Shaping a Minibinder for the UPF0248 Protein M1425_2629

The surface covered by the binder in this study was a patch of short strands and loops, edged by a little helix, on the UPF0248 protein M1425_2629 from Saccharolobus islandicus. It combined numerous acidic side chains with two tyrosines, a histidine and a scattering of other polar, basic and nonpolar groups.

Target sequence: MKIKDAVNMIRWKYREKIDDYVVIIIDRLTENGLKEISFSEIDDVDNNYLYLKSEENTVIPLHRVLMIKRKSDNALIWKR

The starting design, a helical minibinder of 82 residues: HLSPKEKRKKNRKVFRKIFKYIMKLLNEVKKAGIKETEKKIVKKFIKKVFKKFPNVRNDPLVEKQMIKMIEDEVEYFLEQNQ

A model of the two together, with the target as the first chain:
């Protein structure tokens, strides 16, 4: 399953518990090179980009997305 | 006057156009052979993108995000092609 489809499926299927889902991305500014982004921050997705609700960080390239996890049980939902 | 949601959608359209142009520039680098450092490529791309999309400089947040996009895409391209 492509990342765009996985993101959209989670946003629709789990919309009532969306705060329980996170995207893990590559981020050079953190100590471990990874960053967690809550699905509640996601505004939209297309074939190339993840769009956030923040005006300061509106665009994240999908190639930086490594995995999607559920916080409550640490389940791996999607992996690159 | 645009709402925050409308402003984000407008900026997305601009970023999609910039992204397509960056892909064109990267393809030209690929054809010519990678002979420059990442920093030099990024610097050249920033100048070319601002020339083609001059209105990006009217909004500092859009300008900052565009520069980050160029840095990210050039870095990714070099990782995949070296």
């Amino acid at each position: 399953m492509k990342i765009k489809d996985a993101v959209n499926m989670i946003r629709w299927k789990y919309r009532e518990k969306i705060d329980d889902y996170v995207v893990i991305i590559i981020d050079r500014l953190t100590e471990n090179g990874l960053k967690e982004i809550s699905f509640s921050e996601i505004d939209d997705v297309d074939n190339n980009y993840l769009y956030l609700k923040s005006e300061e960080n509106t665009v994240i390239p999908l190639h930086r997305v490594l995995m999607i996890k559920r916080k409550s049980d640490n389940a791996l939902i999607w992996k690159r | 006057h645009l709402s925050p949601k409308e402003k984000r959608k407008k900026n997305r359209k601009v970023f999609r156009k910039i992204f397509k142009y960056i892909m064109k520039l990267l393809n030209e680098v690929k054809k010519a052979g990678i002979k420059e450092t990442e920093k030099k490529i990024v610097k050249k791309f920033i100048k070319k993108v601002f020339k083609k999309f001059p209105n990006v400089r009217n909004d500092p947040l859009v300008e900052k995000q565009m520069i980050k996009m160029i840095e990210d895409e050039v870095e990714y391209f070099l990782e995949q092609n070296q």

Every structure and effect on binding here came from a prediction model, so each is a plausible guess rather than a measurement. Each mutant was made from, and compared with, the best design up to that point, called the parent sequence. Substitutions always refer to the binder.

The first mutant combined R16H in helix 1 with Q65Y in helix 4, and it underperformed the starting design in silico. Two flexible polar side chains had become rings, but the model could not place either design reliably on the target, so no contact explained the decline. The parent sequence was kept.

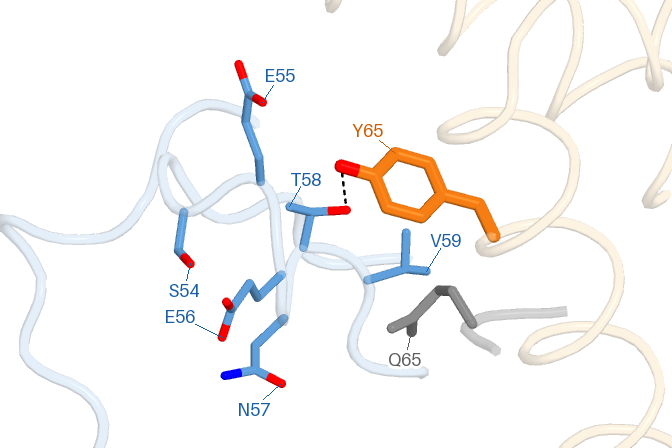
Q65Y is shown near target residues S54 through V59, with the old side chain in gray, the new one in orange and the target's residues in blue. Each close-up shows one of several predicted models, with close polar atoms joined by dashes; the text goes by what most predictions agree on, which may be fewer bonds.

P4Y in helix 1, paired with Y76Q in helix 4, left the design about as likely to bind, by the model. Adding a tyrosine near one end of the chain and removing one near the other did not settle how the binder docked, and neither change was retained.

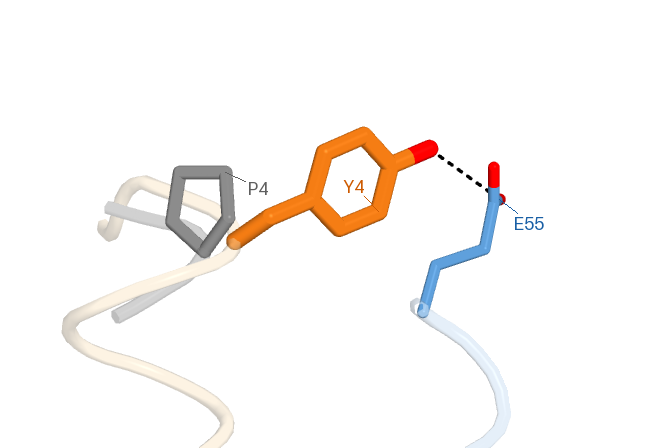
P4Y is shown beside target E55.

With L61K and E73D, both in helix 4, the design was expected to be a weaker binder, though with some doubt. A nonpolar side chain had become positive and an acidic one shorter. The binding arrangement remained too uncertain to interpret, and the starting design stayed as the parent sequence.

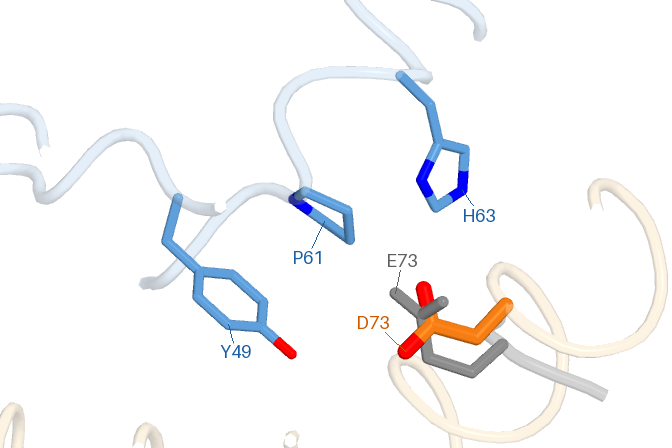
E73D appears with target Y49, P61 and H63.

A mutant carrying K7R in helix 1 and K68M in helix 4 outperformed the parent sequence in silico. The binder now took up a defined position, although neither new residue made consistent contact with the target. Replacing a charged lysine with nonpolar methionine may have made helix 4 easier to bury, but the effects of the two substitutions could not be separated. Both were carried forward.

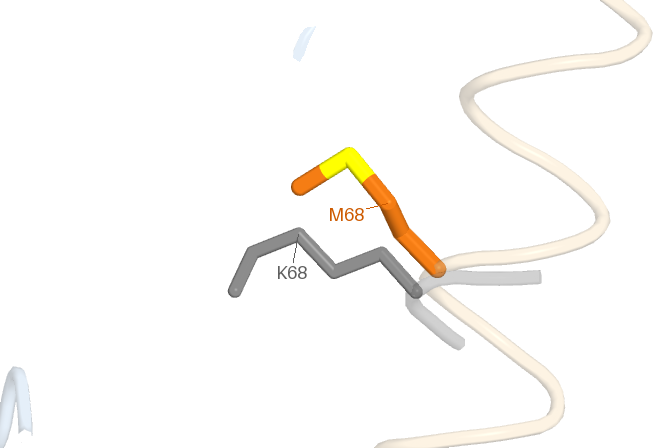
K68M is shown with no target residue near enough to draw.

F19H in helix 1 and Y76R in helix 4 together made the design more likely to bind, by the model. Binder H19 lay against target N48 and Y49, as the phenylalanine had, and binder R76 took over the tyrosine's contact with target H63. Nearby, binder D72 gained a hydrogen bond to that same histidine. At position 19, a ring with hydrogen-bonding nitrogens plausibly suited the target's amide and phenol, though either substitution could have driven the gain. Both entered the parent sequence.

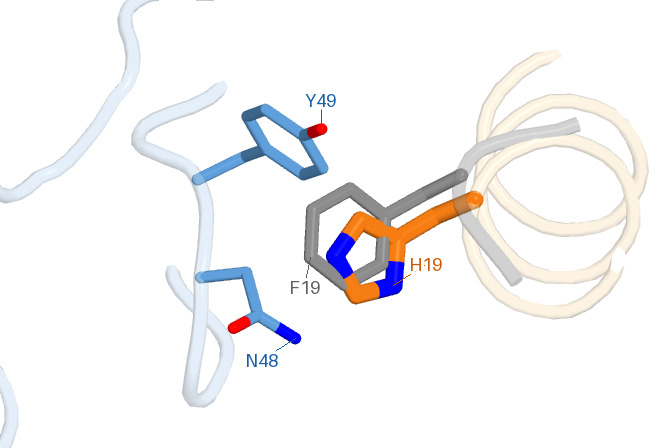
F19H is drawn next to target N48 and Y49.

The adjacent helix 1 substitutions N11S and R12F gave what was expected to be a far weaker binder. Binder N11 had only grazed target N57, whereas binder R12 had formed salt bridges with target D43 and D44 and rested against target Y51. The mutant lost its defined placement and was discarded. Phenylalanine cannot pair with carboxylates, which made the missing arginine the likelier cause, although it was not tested alone.

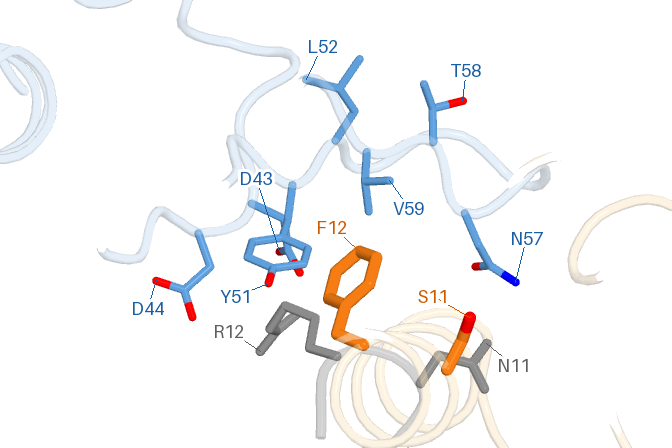
R12F and N11S are shown among target residues including D43, D44, Y51 and N57.

When Q65V and R76D were introduced into helix 4, performance in silico was essentially unchanged. Binder Q65 had contacted target T58 and V59 and hydrogen-bonded to the V59 backbone. Valine lost that bond but nestled against target N57 and V59, while the short aspartate at binder position 76 scarcely reached target H63. Either both changes were tolerated or one offset the other. The parent sequence was left as it was.

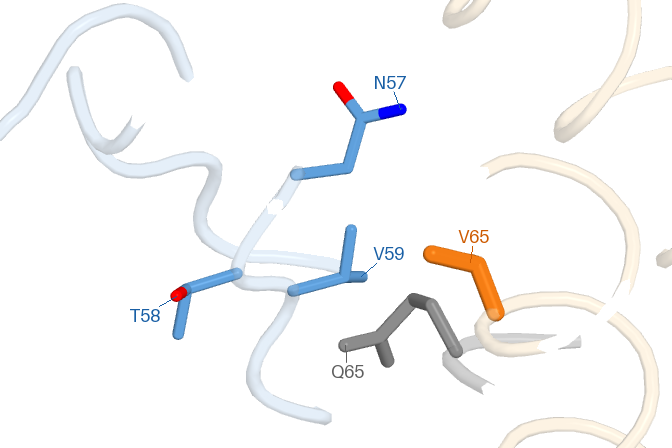
Q65V is shown alongside target N57, T58 and V59.

The single substitution D72A in helix 4 made binding less likely, by the model. The aspartate had sat against target P61 and H63, with a hydrogen bond to H63 and a salt bridge to target R64. Alanine only brushed these residues. The carboxylate therefore appeared to be a useful partner for this basic corner of the site, and D72 was retained.

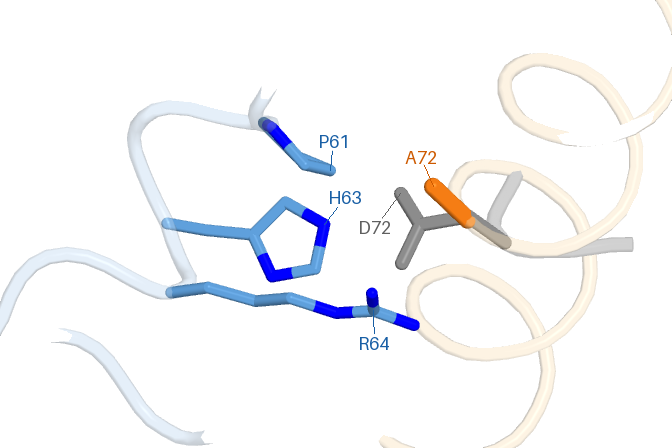
D72A appears with target P61, H63 and R64.

R12L in helix 1 was then combined with Q65H in helix 4, and the mutant underperformed by a wide margin in silico. In the parent sequence, R12 had paired with target D43 and D44, and Q65 had bonded to the backbone of target V59. The mutant could not be docked with confidence and was dropped. Both nonpolar replacements of R12 had now accompanied a large loss, which suggested that its charge mattered, though each came with a second substitution.

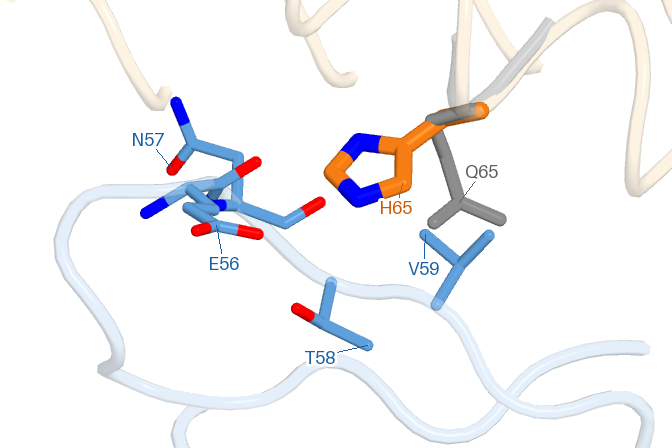
Q65H is drawn with target E56, N57, T58 and V59.

The mutant with K10E in helix 1 and R76Y in helix 4 was expected to be a weaker binder. Neither lysine nor glutamate at position 10 engaged the target consistently. The restored tyrosine met target H63, as arginine had, and binder Q65 gained a contact with target N57, so the contacts did not explain the loss. Both changes made the binder less positive, perhaps a drawback against an acidic surface. Neither was kept.

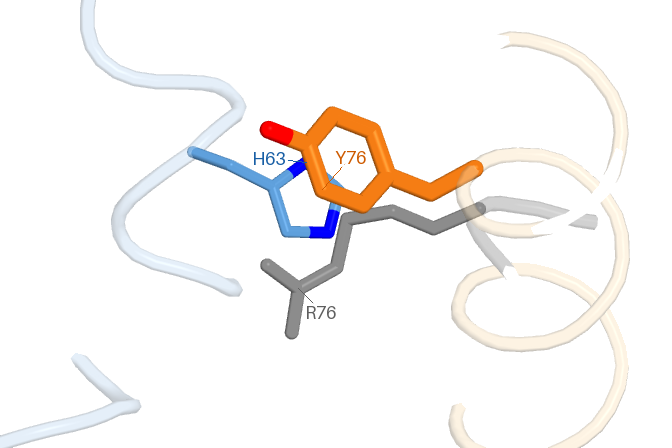
R76Y is shown beside target H63.

L61H, alone in helix 4, produced what was expected to be a stronger binder. Leucine had made only glancing contact with target E55 and E56, whereas histidine settled against E56. A polar ring able to take up a proton was probably a better neighbour for this acidic loop than a hydrocarbon. The earlier L61K was no fair test of that idea, having come with another substitution in a design of uncertain placement. H61 joined the parent sequence.

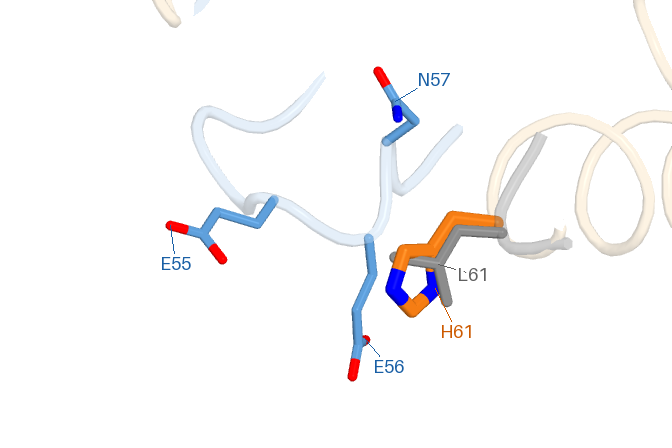
L61H is shown near target E55, E56 and N57.

Next came R76L in helix 4, which left the design far less likely to bind, by the model. Leucine still lay against target H63, so no lost contact accounted for the size of the drop. One possibility was that a partly exposed position favored a charged, well-hydrated side chain over a purely nonpolar one. The arginine stayed.

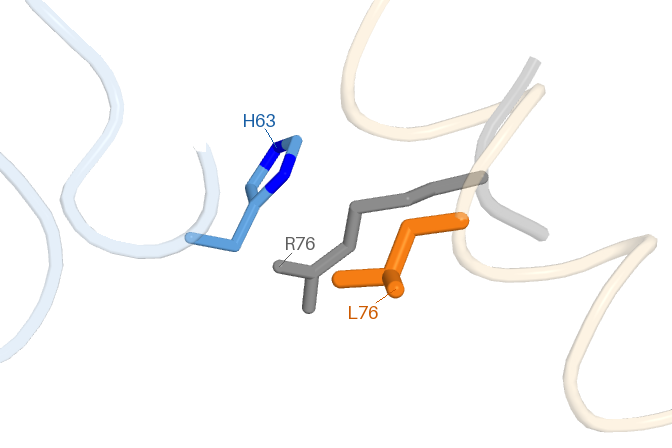
R76L is drawn with target H63.

At the same position, R76N underperformed the parent sequence in silico. Asparagine also preserved the contact with target H63, and it cost less than leucine had. Polarity without charge thus seemed only a partial substitute for arginine, a reading compatible with the unchanged outcome of the earlier mutant containing R76D. R76 was again retained.

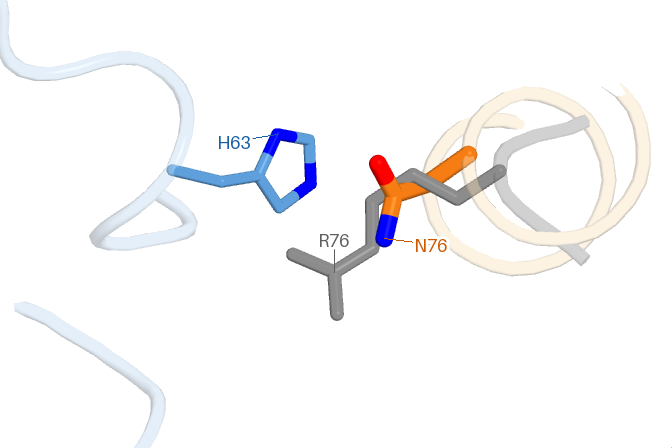
R76N appears next to target H63.

With M69Y in helix 4, the design was expected to be a much weaker binder. Methionine had fitted against target Y49, and after its replacement the model no longer found a reliable arrangement for the complex. The rigid, bulkier ring probably could not enter a space to which the flexible methionine had adapted. The substitution was rejected.

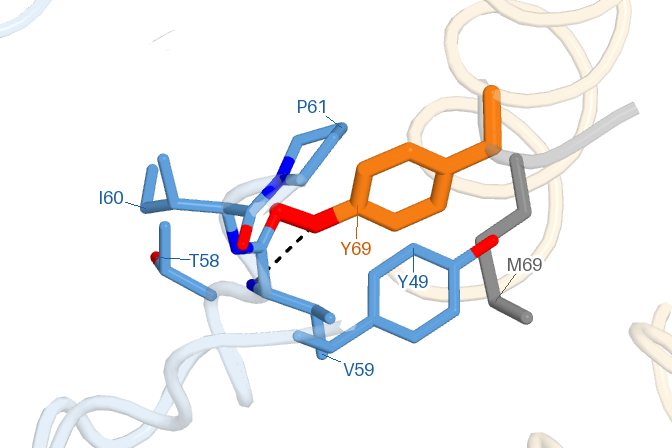
M69Y is shown among target Y49, T58, V59, I60 and P61.

V14L in helix 1 outperformed the parent sequence in silico. Neither valine nor leucine made lasting contact with the target, so the interface offered no direct explanation. Leucine generally suits a helix better than the β-branched valine, and it may have steadied helix 1 or improved packing within the binder. L14 was carried forward.

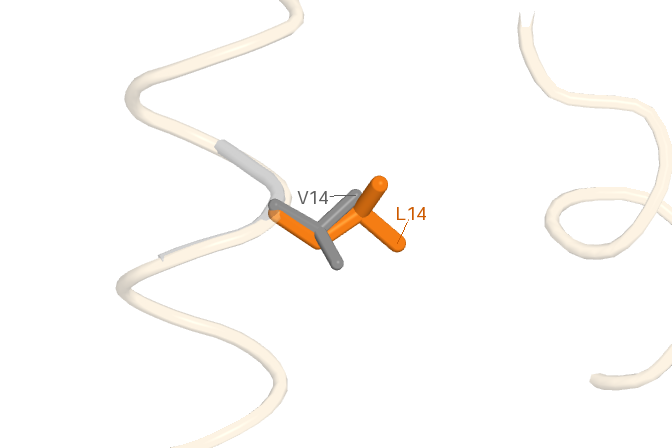
V14L is shown without target residues, none being close enough to draw.

Combining F15S in helix 1 with M68I in helix 4 made the design less likely to bind, by the model. Binder F15 had lain across target Y51, N57 and V59, while serine offered just a hydrogen bond to N57. Binder M68, which by this stage rested on target V59 and P61, gave way to an isoleucine with no persistent contact. Reduced nonpolar packing around target V59 was the probable cause, with each substitution's share unknown. Both were set aside.

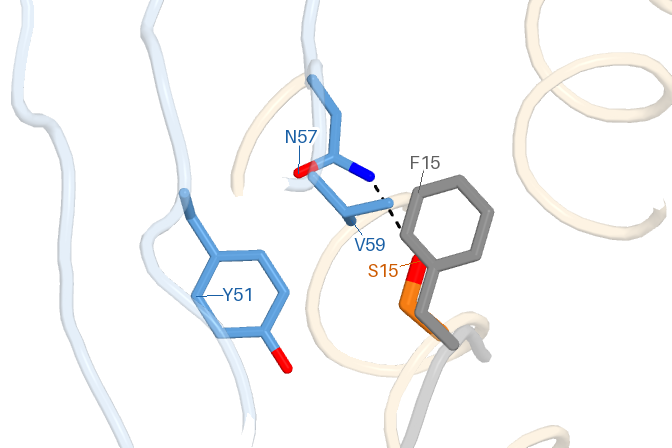
F15S is drawn beside target Y51, N57 and V59.

P4T, near the start of helix 1, performed about as well as the parent sequence in silico. Threonine reached target E56, whereas proline had no regular partner on the target. The added contact brought no evident predicted benefit, and the proline was kept.

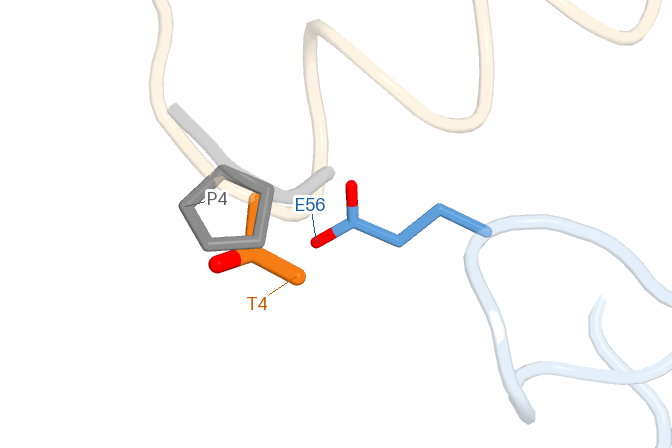
P4T is shown with target E56.

A weaker binder was expected from R16M in helix 1. Arginine and methionine alike only skimmed target D46 and Y51, so the direct contacts revealed little. Charges attract over a distance, however, and the arginine may have complemented target D46 without a salt bridge. R16 remained in the parent sequence.

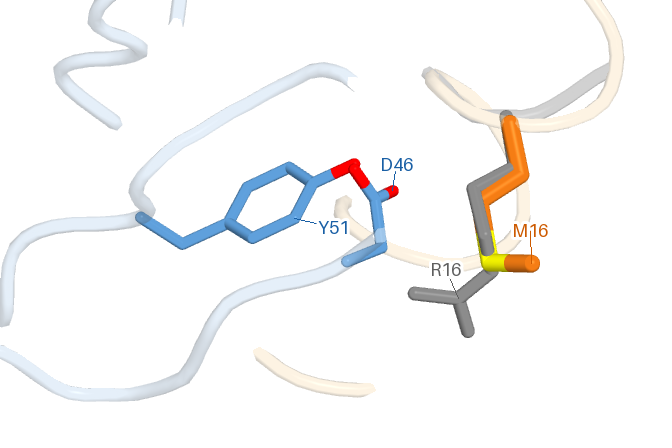
R16M appears near target D46 and Y51.

P4T was tried again together with K17E, also in helix 1, and the mutant was about as likely to bind as the parent sequence, by the model. Threonine once more met target E56, and neither residue at binder position 17 held a contact with the target. Comparison with P4T alone suggested that reversing this charge mattered little. Neither substitution was adopted.

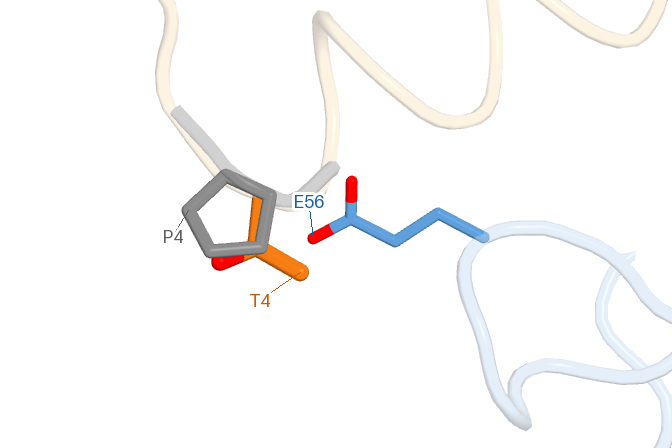
P4T, in the double mutant, is drawn beside target E56.

The best design overall was the one obtained with V14L, which carried K7R, V14L, F19H, L61H, K68M and Y76R. By the model, it was far more likely to bind than the starting design, and its interface was predicted with confidence.

Final sequence: HLSPKERRKKNRKLFRKIHKYIMKLLNEVKKAGIKETEKKIVKKFIKKVFKKFPNVRNDPHVEKQMIMMIEDEVERFLEQNQ

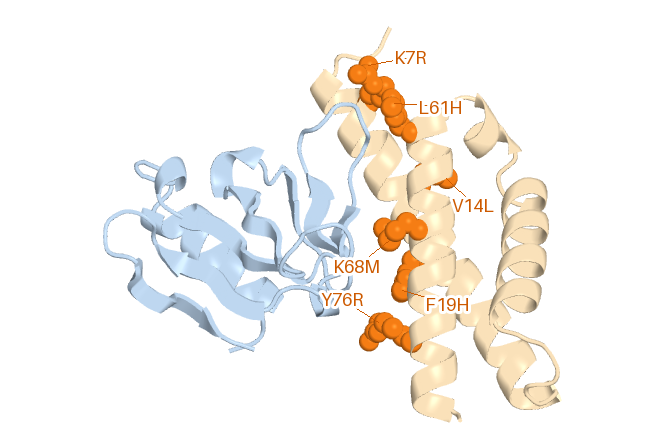
The whole final complex is shown with the target in pale blue, the binder in pale orange and the side chains that differ from the start as orange spheres.

Taken together, the predictions favored two helices that matched the target's charges around a small nonpolar centre. On helix 1, they favored arginines facing the target's aspartates: binder R12 paired with target D43 and D44, binder R8 with D43, and binder R16 lay near target D46. In the centre they favored an aromatic ring at binder position 15, over target Y51 and V59, and flexible methionines at positions 68 and 69, the former on target V59 and P61 and the latter on target Y49. The evidence for positions 12, 15 and 68 came from double mutants.

Around that centre, the model preferred polar side chains. Binder H19 hydrogen-bonded to target N48 and Y49, binder H61 lay against target E56, binder D72 engaged target H63 and R64, and binder R76 also met H63. Binder Q65 bonded to the backbone of target V59, although valine was tolerated there in one pairing. Binder N11 and E73 hydrogen-bonded to target N57 and Y49, respectively, and binder E75 formed a salt bridge with target R28, but these, like R8, were never varied alone. The changes to avoid, by these predictions, were nonpolar replacements for the binder's arginines at 12, 16 and 76, loss of the carboxylate at 72, reduced packing at 15 and 68 together, and a bulky ring at 69.